Q: The target is an alkyl hydroperoxide reductase/thiol specific antioxidant/Mal allergen protein from Mucilaginibacter.

Target sequence: MSSKTKYRYFNSLEIILENDFVFKLFKPLIPVKAGNIIPDLAFSKDFGRWQQYTNGAESRGLIPFTKLKSKPIVLAFYSQHWGQLGIDQLVRLNELQHEVKAAGANLIVISPQKESFLNKLAWEYNFTLTFYFDLQNEVARQFRVYHEDSPVWNLFSGVDENVPLLASYVVNPSKHVVYQHIDYNLSGTFSSQEILRAVYEAAHYTGDRKSA

Starting minibinder: MSREDMKAILNFLLNMLLSMQASGEDVDEDTIEEMARQFIKAYKRAHGEDVDDDVIEDEVEQLSDAAEKFLENR

Here is the predicted structure of the unmutated complex.
């Protein structure tokens, strides 16, 4: 007796004929896109509780938001409730981050999970990513990749709570979005080449800070 | 996959398609089918089930057809 025998196929005609499908309309998510100025971010000056493993030893640091404003930023949203799809994106980001940093940008992963969960995850996968702990989805809501009236995700994760969409952004030092990828179809893919191109262009943006 | 789960996936798929339309994205039959495929795969991965395209094709067709009919009759 296998798990396959407990699964029942259905068809669109059966849904229609039973007349018990009740569509629940959510307010459409209209995520922040390229060309937008990012919302005023509620990053505290204690921003950037982050986890990094080096040769089996962890390290932590605070990254003040003021240090982030002088460089382009790659922002990526993650939640454990995306399962392997989310993990695959983190793996790609972890591989990409060294080129992002070499091109002069910061890379921050924004997640509603607790530090203890993300620490275990980073240890398991040997991630050296920087996480921002968005425990109340405040940043995700401001990017409009999350709303409390969004679809319930328990089908993909086993929990009955809403989670942010998988999304990646490049933001220049003047707070303009110059690239986005919104994973509407849960494909788990973004173009590393497009991110790196956007980072390079953002680093050459006319917001030169030689002054003053 | 339970019947209630498939109805919930359909509800989520429809909301995402409407969000894409509201954002100015093109939504055609190929887009609907590809999104239906990915949502079925996401569900099956989360439940430890087989995600091979040959195995899931009937579910993908049923979900995409239901979404198309809903959008046409809306």
């Amino acid at each position: 007796m296998s798990s396959k025998t407990k699964y029942r196929y259905f068809n669109s005609l059966e849904i229609i004929l039973e007349n018990d499908f009740v569509f629940k309309l959510f307010k459409p998510l209209i995520p922040v896109k390229a060309g937008n100025i990012i919302p005023d971010l509620a990053f505290s000056k204690d921003f950037g509780r982050w986890q990094q493993y080096t040769n089996g030893a962890e390290s932590r640091g605070l990254i003040p938001f003021t240090k982030l404003k002088s460089k382009p930023i790659v922002l990526a949203f993650y939640s454990q409730h995306w399962g392997q799809l989310g993990i695959d994106q983190l793996v790609r980001l972890n591989e990409l981050q060294h080129e992002v940093k070499a091109a002069g940008a910061n890379l921050i992963v924004i997640s509603p999970q607790k530090e203890s969960f993300l620490n275990k995850l980073a240890w398991e996968y040997n991630f050296t990513l920087t996480f921002y702990f968005d425990l109340q989805n405040e940043v995700a809501r401001q990017f409009r990749v999350y709303h409390e009236d969004s679809p319930v995700w328990n089908l993909f994760s086993g929990v009955d709570e809403n989670v942010p969409l998988l999304a990646s952004y490049v933001v220049n030092p003047s707070k303009h979005v110059v690239y986005q990828h919104i994973d509407y179809n849960l494909s788990g893919t973004f173009s590393s080449q497009e991110i790196l191109r956007a980072v390079y262009e953002a680093a050459h943006y006319t917001g030169d800070r030689k002054s003053a | 996959m339970s019947r209630e789960d498939m109805k919930a996936i359909l509800n989520f798929l429809l909301n995402m398609l409407l969000s894409m339309q509201a954002s100015g994205e093109d939504v055609d039959e190929d887009t609907i089918e590809e999104m239906a495929r990915q949502f079925i795969k996401a569900y099956k991965r989360a439940h430890g089930e087989d995600v091979d395209d040959d195995v899931i094709e009937d579910e993908v067709e049923q979900l995409s057809d239901a979404a198309e009919k809903f959008l046409e009759n809306r």

A: All structures and binding outcomes discussed here are computed predictions, not measurements.

Q: The first candidate changes the binder's Gln62 to Val and Phe70 to Trp. In helix 3, Gln62 grazes target Ser12, while Phe70 rests on target Phe23. What happens?

A: The modelled interface is about as good as before, so the starting design remains the template for further mutations. Val62 meets target Phe10 and Asn11, and Trp70 spans Phe21 and Phe23. Losses elsewhere, including binder Lys7's salt bridge to target Asp20, may offset these gains.

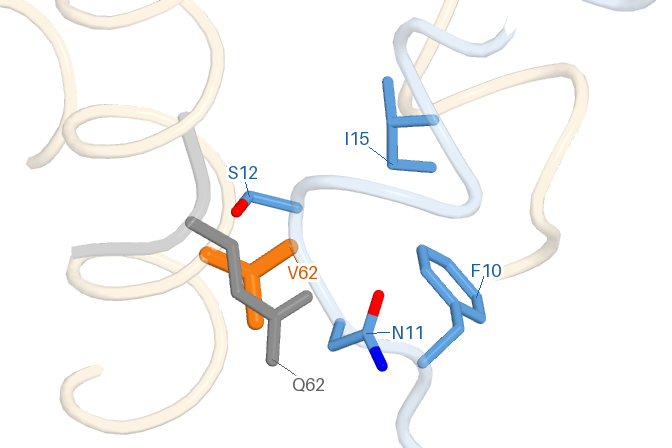
Gln62 to Val near target Phe10, Asn11 and Ser12, with the old side chain gray, the new one orange and target residues blue. These views use one predicted model apiece and draw its polar contacts as dashes; the text goes by what most predictions agree on, which may be fewer bonds.

Q: Binder Arg3, in helix 1, forms a salt bridge with target Asp20. What about Arg3 to His?

A: Predicted binding holds steady, and the template stays. His3 hydrogen-bonds to Asp20 and touches target Ile15, apparently a fair exchange.

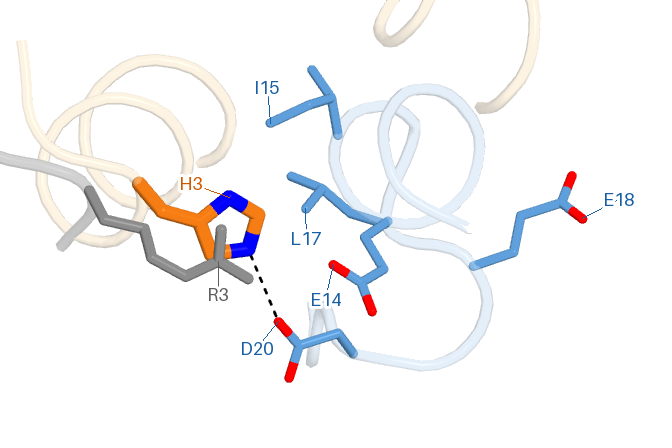
Arg3 to His, with target Ile15 and Asp20.

Q: And Arg3 to Lys, which keeps the positive charge facing target Asp20?

A: This candidate is expected to bind much like the template and is not kept. Lys3 lies against target Ile15, and neither it nor binder Lys7 bridges to Asp20, suggesting those salt bridges contribute little.

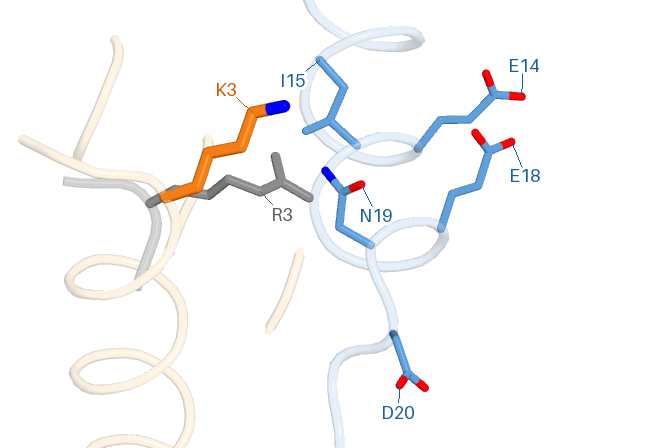
Arg3 to Lys, with target Ile15 and Asp20.

Q: Binder Phe12 contacts target Trp153 and Phe156, and Ala42, in helix 2, also touches Phe156. What comes of Phe12 to Leu with Ala42 to Ser?

A: There is no appreciable change in the modelled interface, and neither mutation is carried forward. Leu12 sits against target Trp153 and Leu155, while Ser42 keeps Phe156 and hydrogen-bonds to the Leu186 backbone. This greasy patch seems to accept an aliphatic side chain in place of a ring.

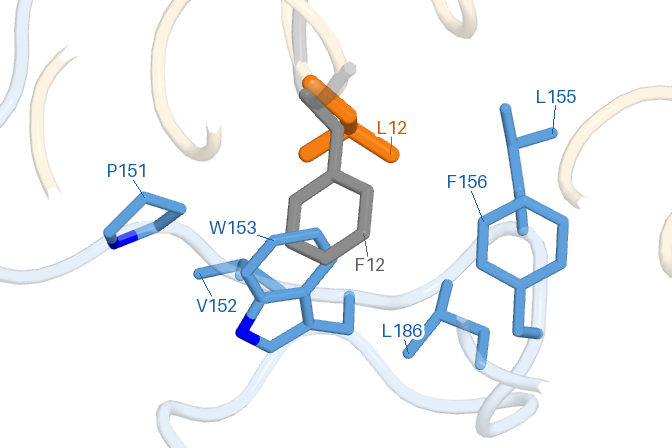
Phe12 to Leu, with target Trp153, Leu155 and Phe156.

Q: Next come Lys7 to Gln and His47 to Arg. Binder Lys7 lies along target Asp20 and Phe21, with a salt bridge to the former; His47, in helix 2, only brushes target Leu155.

A: This is expected to be a stronger binder, and it becomes the template. Gln7 hydrogen-bonds to Asp20 and contacts target Ile16 and Phe21, and binder Ala66 also reaches Ile16. Arg47 finds no lasting partner. A neutral amide may suit these partly hydrophobic surroundings, but the credit belongs to the pair.

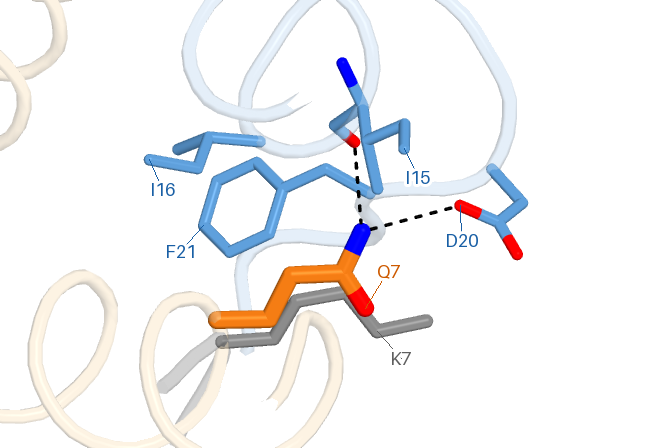
Lys7 to Gln, with target Ile16, Asp20 and Phe21.

Q: Glu25, in a binder loop, leans on target Tyr184. How does Glu25 to Leu fare?

A: The prediction hardly moves, so the template stands. Leu25 touches the same tyrosine, while binder Phe12 loses target Phe156 and binder Ser23 loses its backbone hydrogen bond to target Lys33. Extra hydrophobicity here brings no evident benefit.

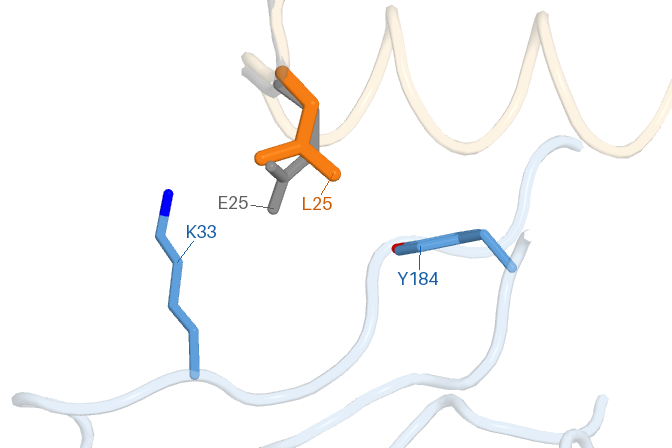
Glu25 to Leu, with target Lys33 and Tyr184.

Q: Leu10, in the binder's helix 1, nestles against target Ile16 and Phe21. What does Leu10 to Ala do?

A: The modelled interface improves, making this the new template. The binder shifts, with Ala10 touching target Phe21 and Phe23. Binder Met6 gains Phe21, and Gln7 trades its hydrogen bond with target Asp20 for one to the Val22 backbone. Despite a few lost contacts, the smaller side chain probably lets the helix settle better against this loop.

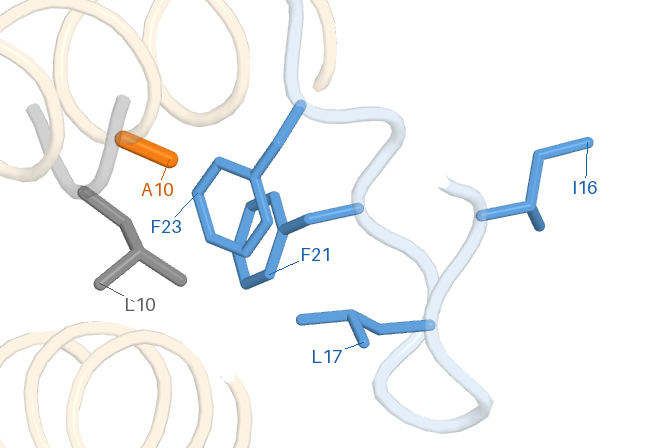
Leu10 to Ala, with target Ile16, Phe21 and Phe23.

Q: Now take Ser19 to Asn with Ala46 to Val. Binder Ser19 touches target Leu29 and hydrogen-bonds to its backbone; Ala46, in helix 2, meets target Phe156.

A: A far weaker binder is expected, and both are dropped. Asn19 keeps the hydrogen bond and touches target Pro28, and Val46 still meets Phe156. But the binder moves, separating Met6 from target Phe21 and Gln7 from target Val22. Added bulk at either site could be responsible.

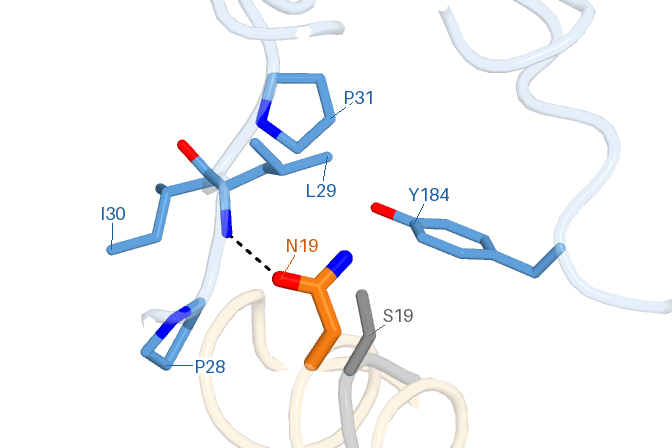
Ser19 to Asn, with target Pro28 and Leu29.

Q: Binder Met6 contacts target Phe21, and Phe70 now touches target Ile15, Phe23 and Leu25. What about Met6 to Phe plus Phe70 to Gln?

A: The modelled interface deteriorates, so the template is retained. Phe6 stays on Phe21, but Gln70 keeps only Phe23, and binder Leu63 leaves Phe21 as the pose changes. A polar amide plausibly covers this hydrophobic cluster poorly, although the ring at position 6 may share the blame.

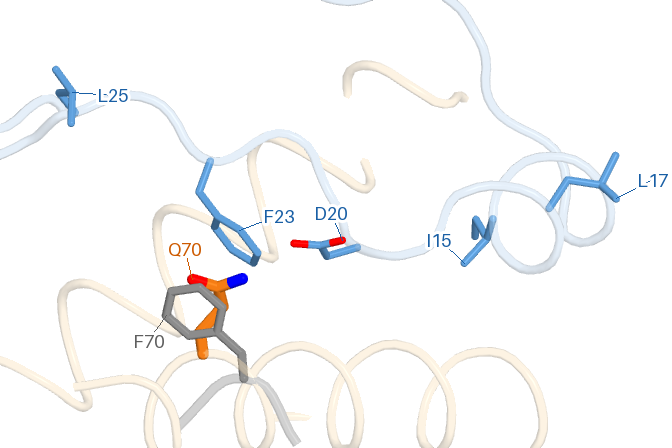
Phe70 to Gln, with target Ile15, Phe23 and Leu25.

Q: Asn11, in the binder's helix 1, hydrogen-bonds to the backbone of target Lys24. What follows from Asn11 to Tyr?

A: This one is expected to be a weaker binder and is set aside. Tyr11 reaches target Phe26 and Trp153 but gives up the hydrogen bond. The binder is displaced, and Met6 and Gln7 lose target Phe21. A short amide likely fits the exposed backbone better than a large ring.

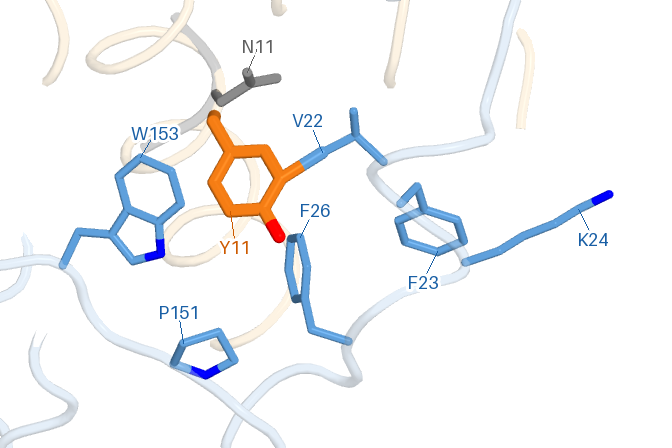
Asn11 to Tyr, with target Lys24, Phe26 and Trp153.

Q: In helix 2, binder Gln38 makes only glancing contact with target Asn185. And Gln38 to Asn?

A: With that, the modelled interface improves, and the candidate takes over as template. Asn38 hydrogen-bonds to the Asn185 backbone. Being one carbon shorter presumably puts the amide at a suitable distance, with less flexibility to give up.

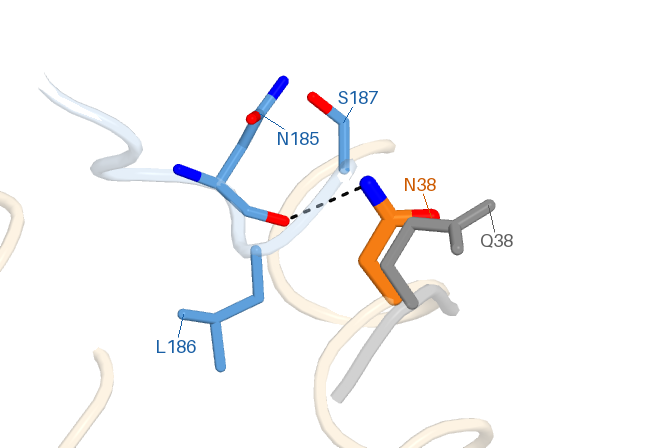
Gln38 to Asn, with target Asn185, Leu186 and Ser187.

Q: Binder Gln62 now just skims target Phe21. What does Gln62 to Ile give?

A: Predicted binding is essentially unchanged, as is the template. Ile62 makes fuller contact with Phe21, but the contacts don't explain why that brings no gain.

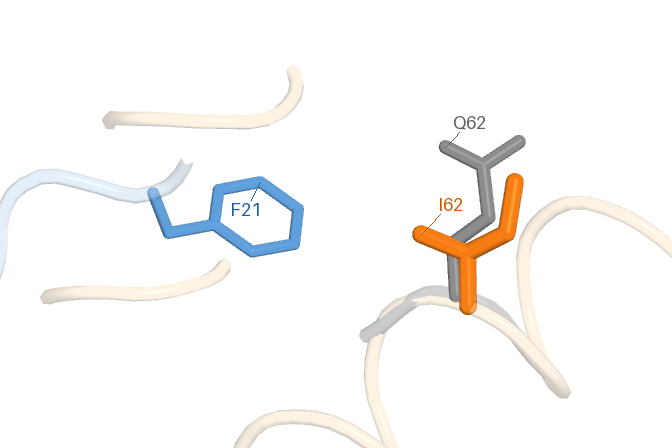
Gln62 to Ile, with target Phe21.

Q: In this template, binder Arg3 touches target Phe21 and hydrogen-bonds to the Asp20 backbone. How does Arg3 to Lys do here?

A: It comes out level in the predictions and is not adopted. Lys3 has no persistent target contact, which again suggests that position 3 carries little of the interface.

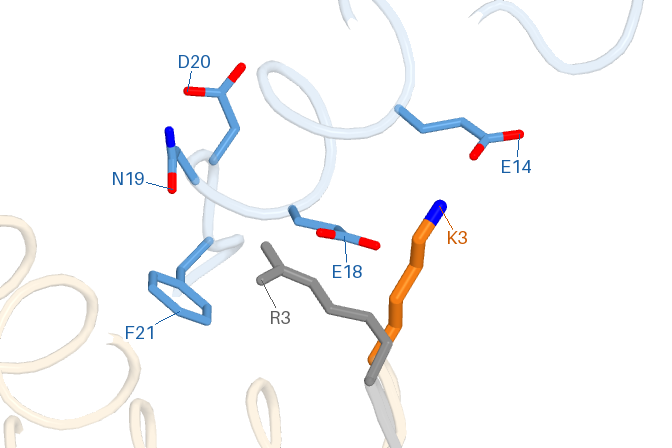
Arg3 to Lys, with target Asp20 and Phe21.

Q: Binder Ala10 sits against target Phe21. What about Ala10 to Val?

A: The modelled interface deteriorates sharply, and alanine stays. Val10 still touches Phe21, but the binder shifts, Met6 loses that ring, and Gln7 loses its hydrogen bond to target Val22. Since leucine also trails alanine, space is probably tight, and valine's branching next to the backbone may be especially awkward in a helix.

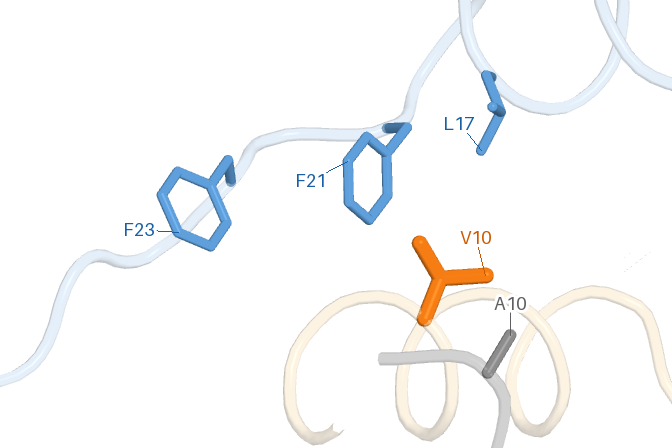
Ala10 to Val, with target Phe21 and Phe23.

Q: Suppose Ser19 to Asn is paired with Gln62 to Ile. Binder Ser19 hydrogen-bonds to the target's Leu29 backbone, and Gln62 lightly touches target Phe21.

A: Expected binding is about the same, so neither is kept. Asn19 preserves the hydrogen bond and contacts target Leu29 and Tyr184, while Ile62 rests on Phe21. Asparagine thus looks tolerable, pointing to Ala46 to Val as the cause of the earlier large drop, though the templates differ and that mutation never appears alone.

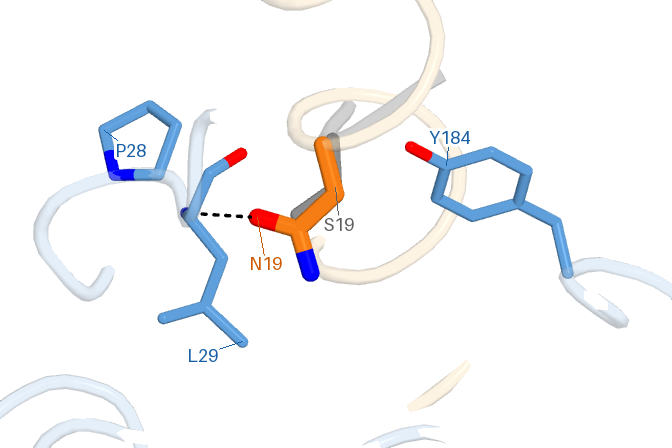
Ser19 to Asn, with target Pro28, Leu29 and Tyr184.

Q: Binder Ala42 touches target Phe156. What happens with Ala42 to Leu?

A: The modelled interface neither improves nor deteriorates, leaving the template in place. Leu42 keeps Phe156 and adds target Leu186. With serine also tolerated in an earlier pair, this position appears permissive.

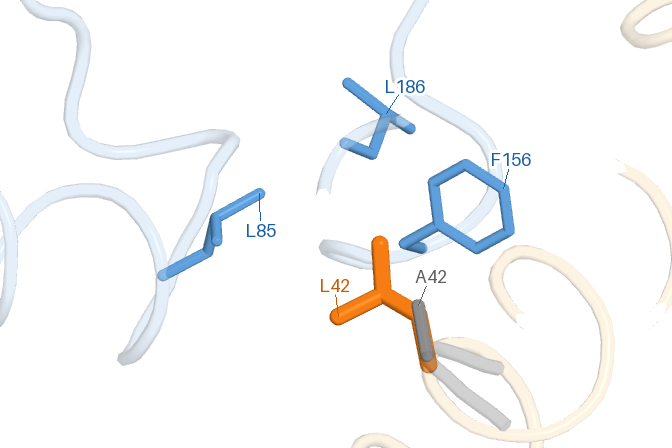
Ala42 to Leu, with target Phe156 and Leu186.

Q: Which design is best overall?

A: The one carrying Lys7 to Gln, Leu10 to Ala, Gln38 to Asn and His47 to Arg. It is expected to be a much stronger binder than the starting design, and its interface is predicted with confidence.

Final sequence: MSREDMQAIANFLLNMLLSMQASGEDVDEDTIEEMARNFIKAYKRARGEDVDDDVIEDEVEQLSDAAEKFLENR

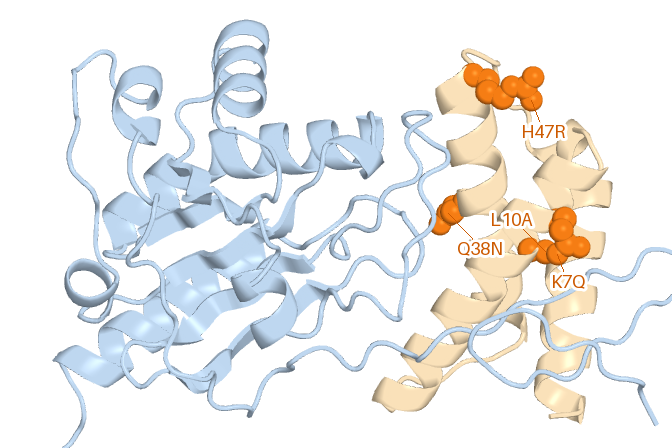
The final complex, with the target pale blue, the binder pale orange and side chains that differ from the start as orange spheres.

Q: What does this target want from a binder?

A: The predictions favor hydrophobic cover for its loops, together with hydrogen bonds to their exposed backbone. Binder Met6, Ala10, Leu63 and Ala66 surround target Phe21, with position 10 best kept small, while Leu14 and Phe70 cover target Phe23 and Leu25. On the other patch, binder Phe12 meets target Trp153, Met16, Met20 and Met35 meet target Tyr184, and Ala42 and Ala46 meet target Phe156.

Neutral polar side chains suit the backbone sites: binder Gln7 bonds to target Val22, Asn11 to Lys24, Asn15 to Lys24 and Phe26, Ser19 to Leu29, and Asn38 to Asn185.

The predictions disfavor larger residues at binder position 10 and tyrosine at 11. Less certainly, since they come paired with other mutations, they argue against valine at 46 and against phenylalanine at 6 with glutamine at 70. Position 3 is forgiving, and extra hydrophobic bulk at 25, 42 or 62 offers no predicted gain.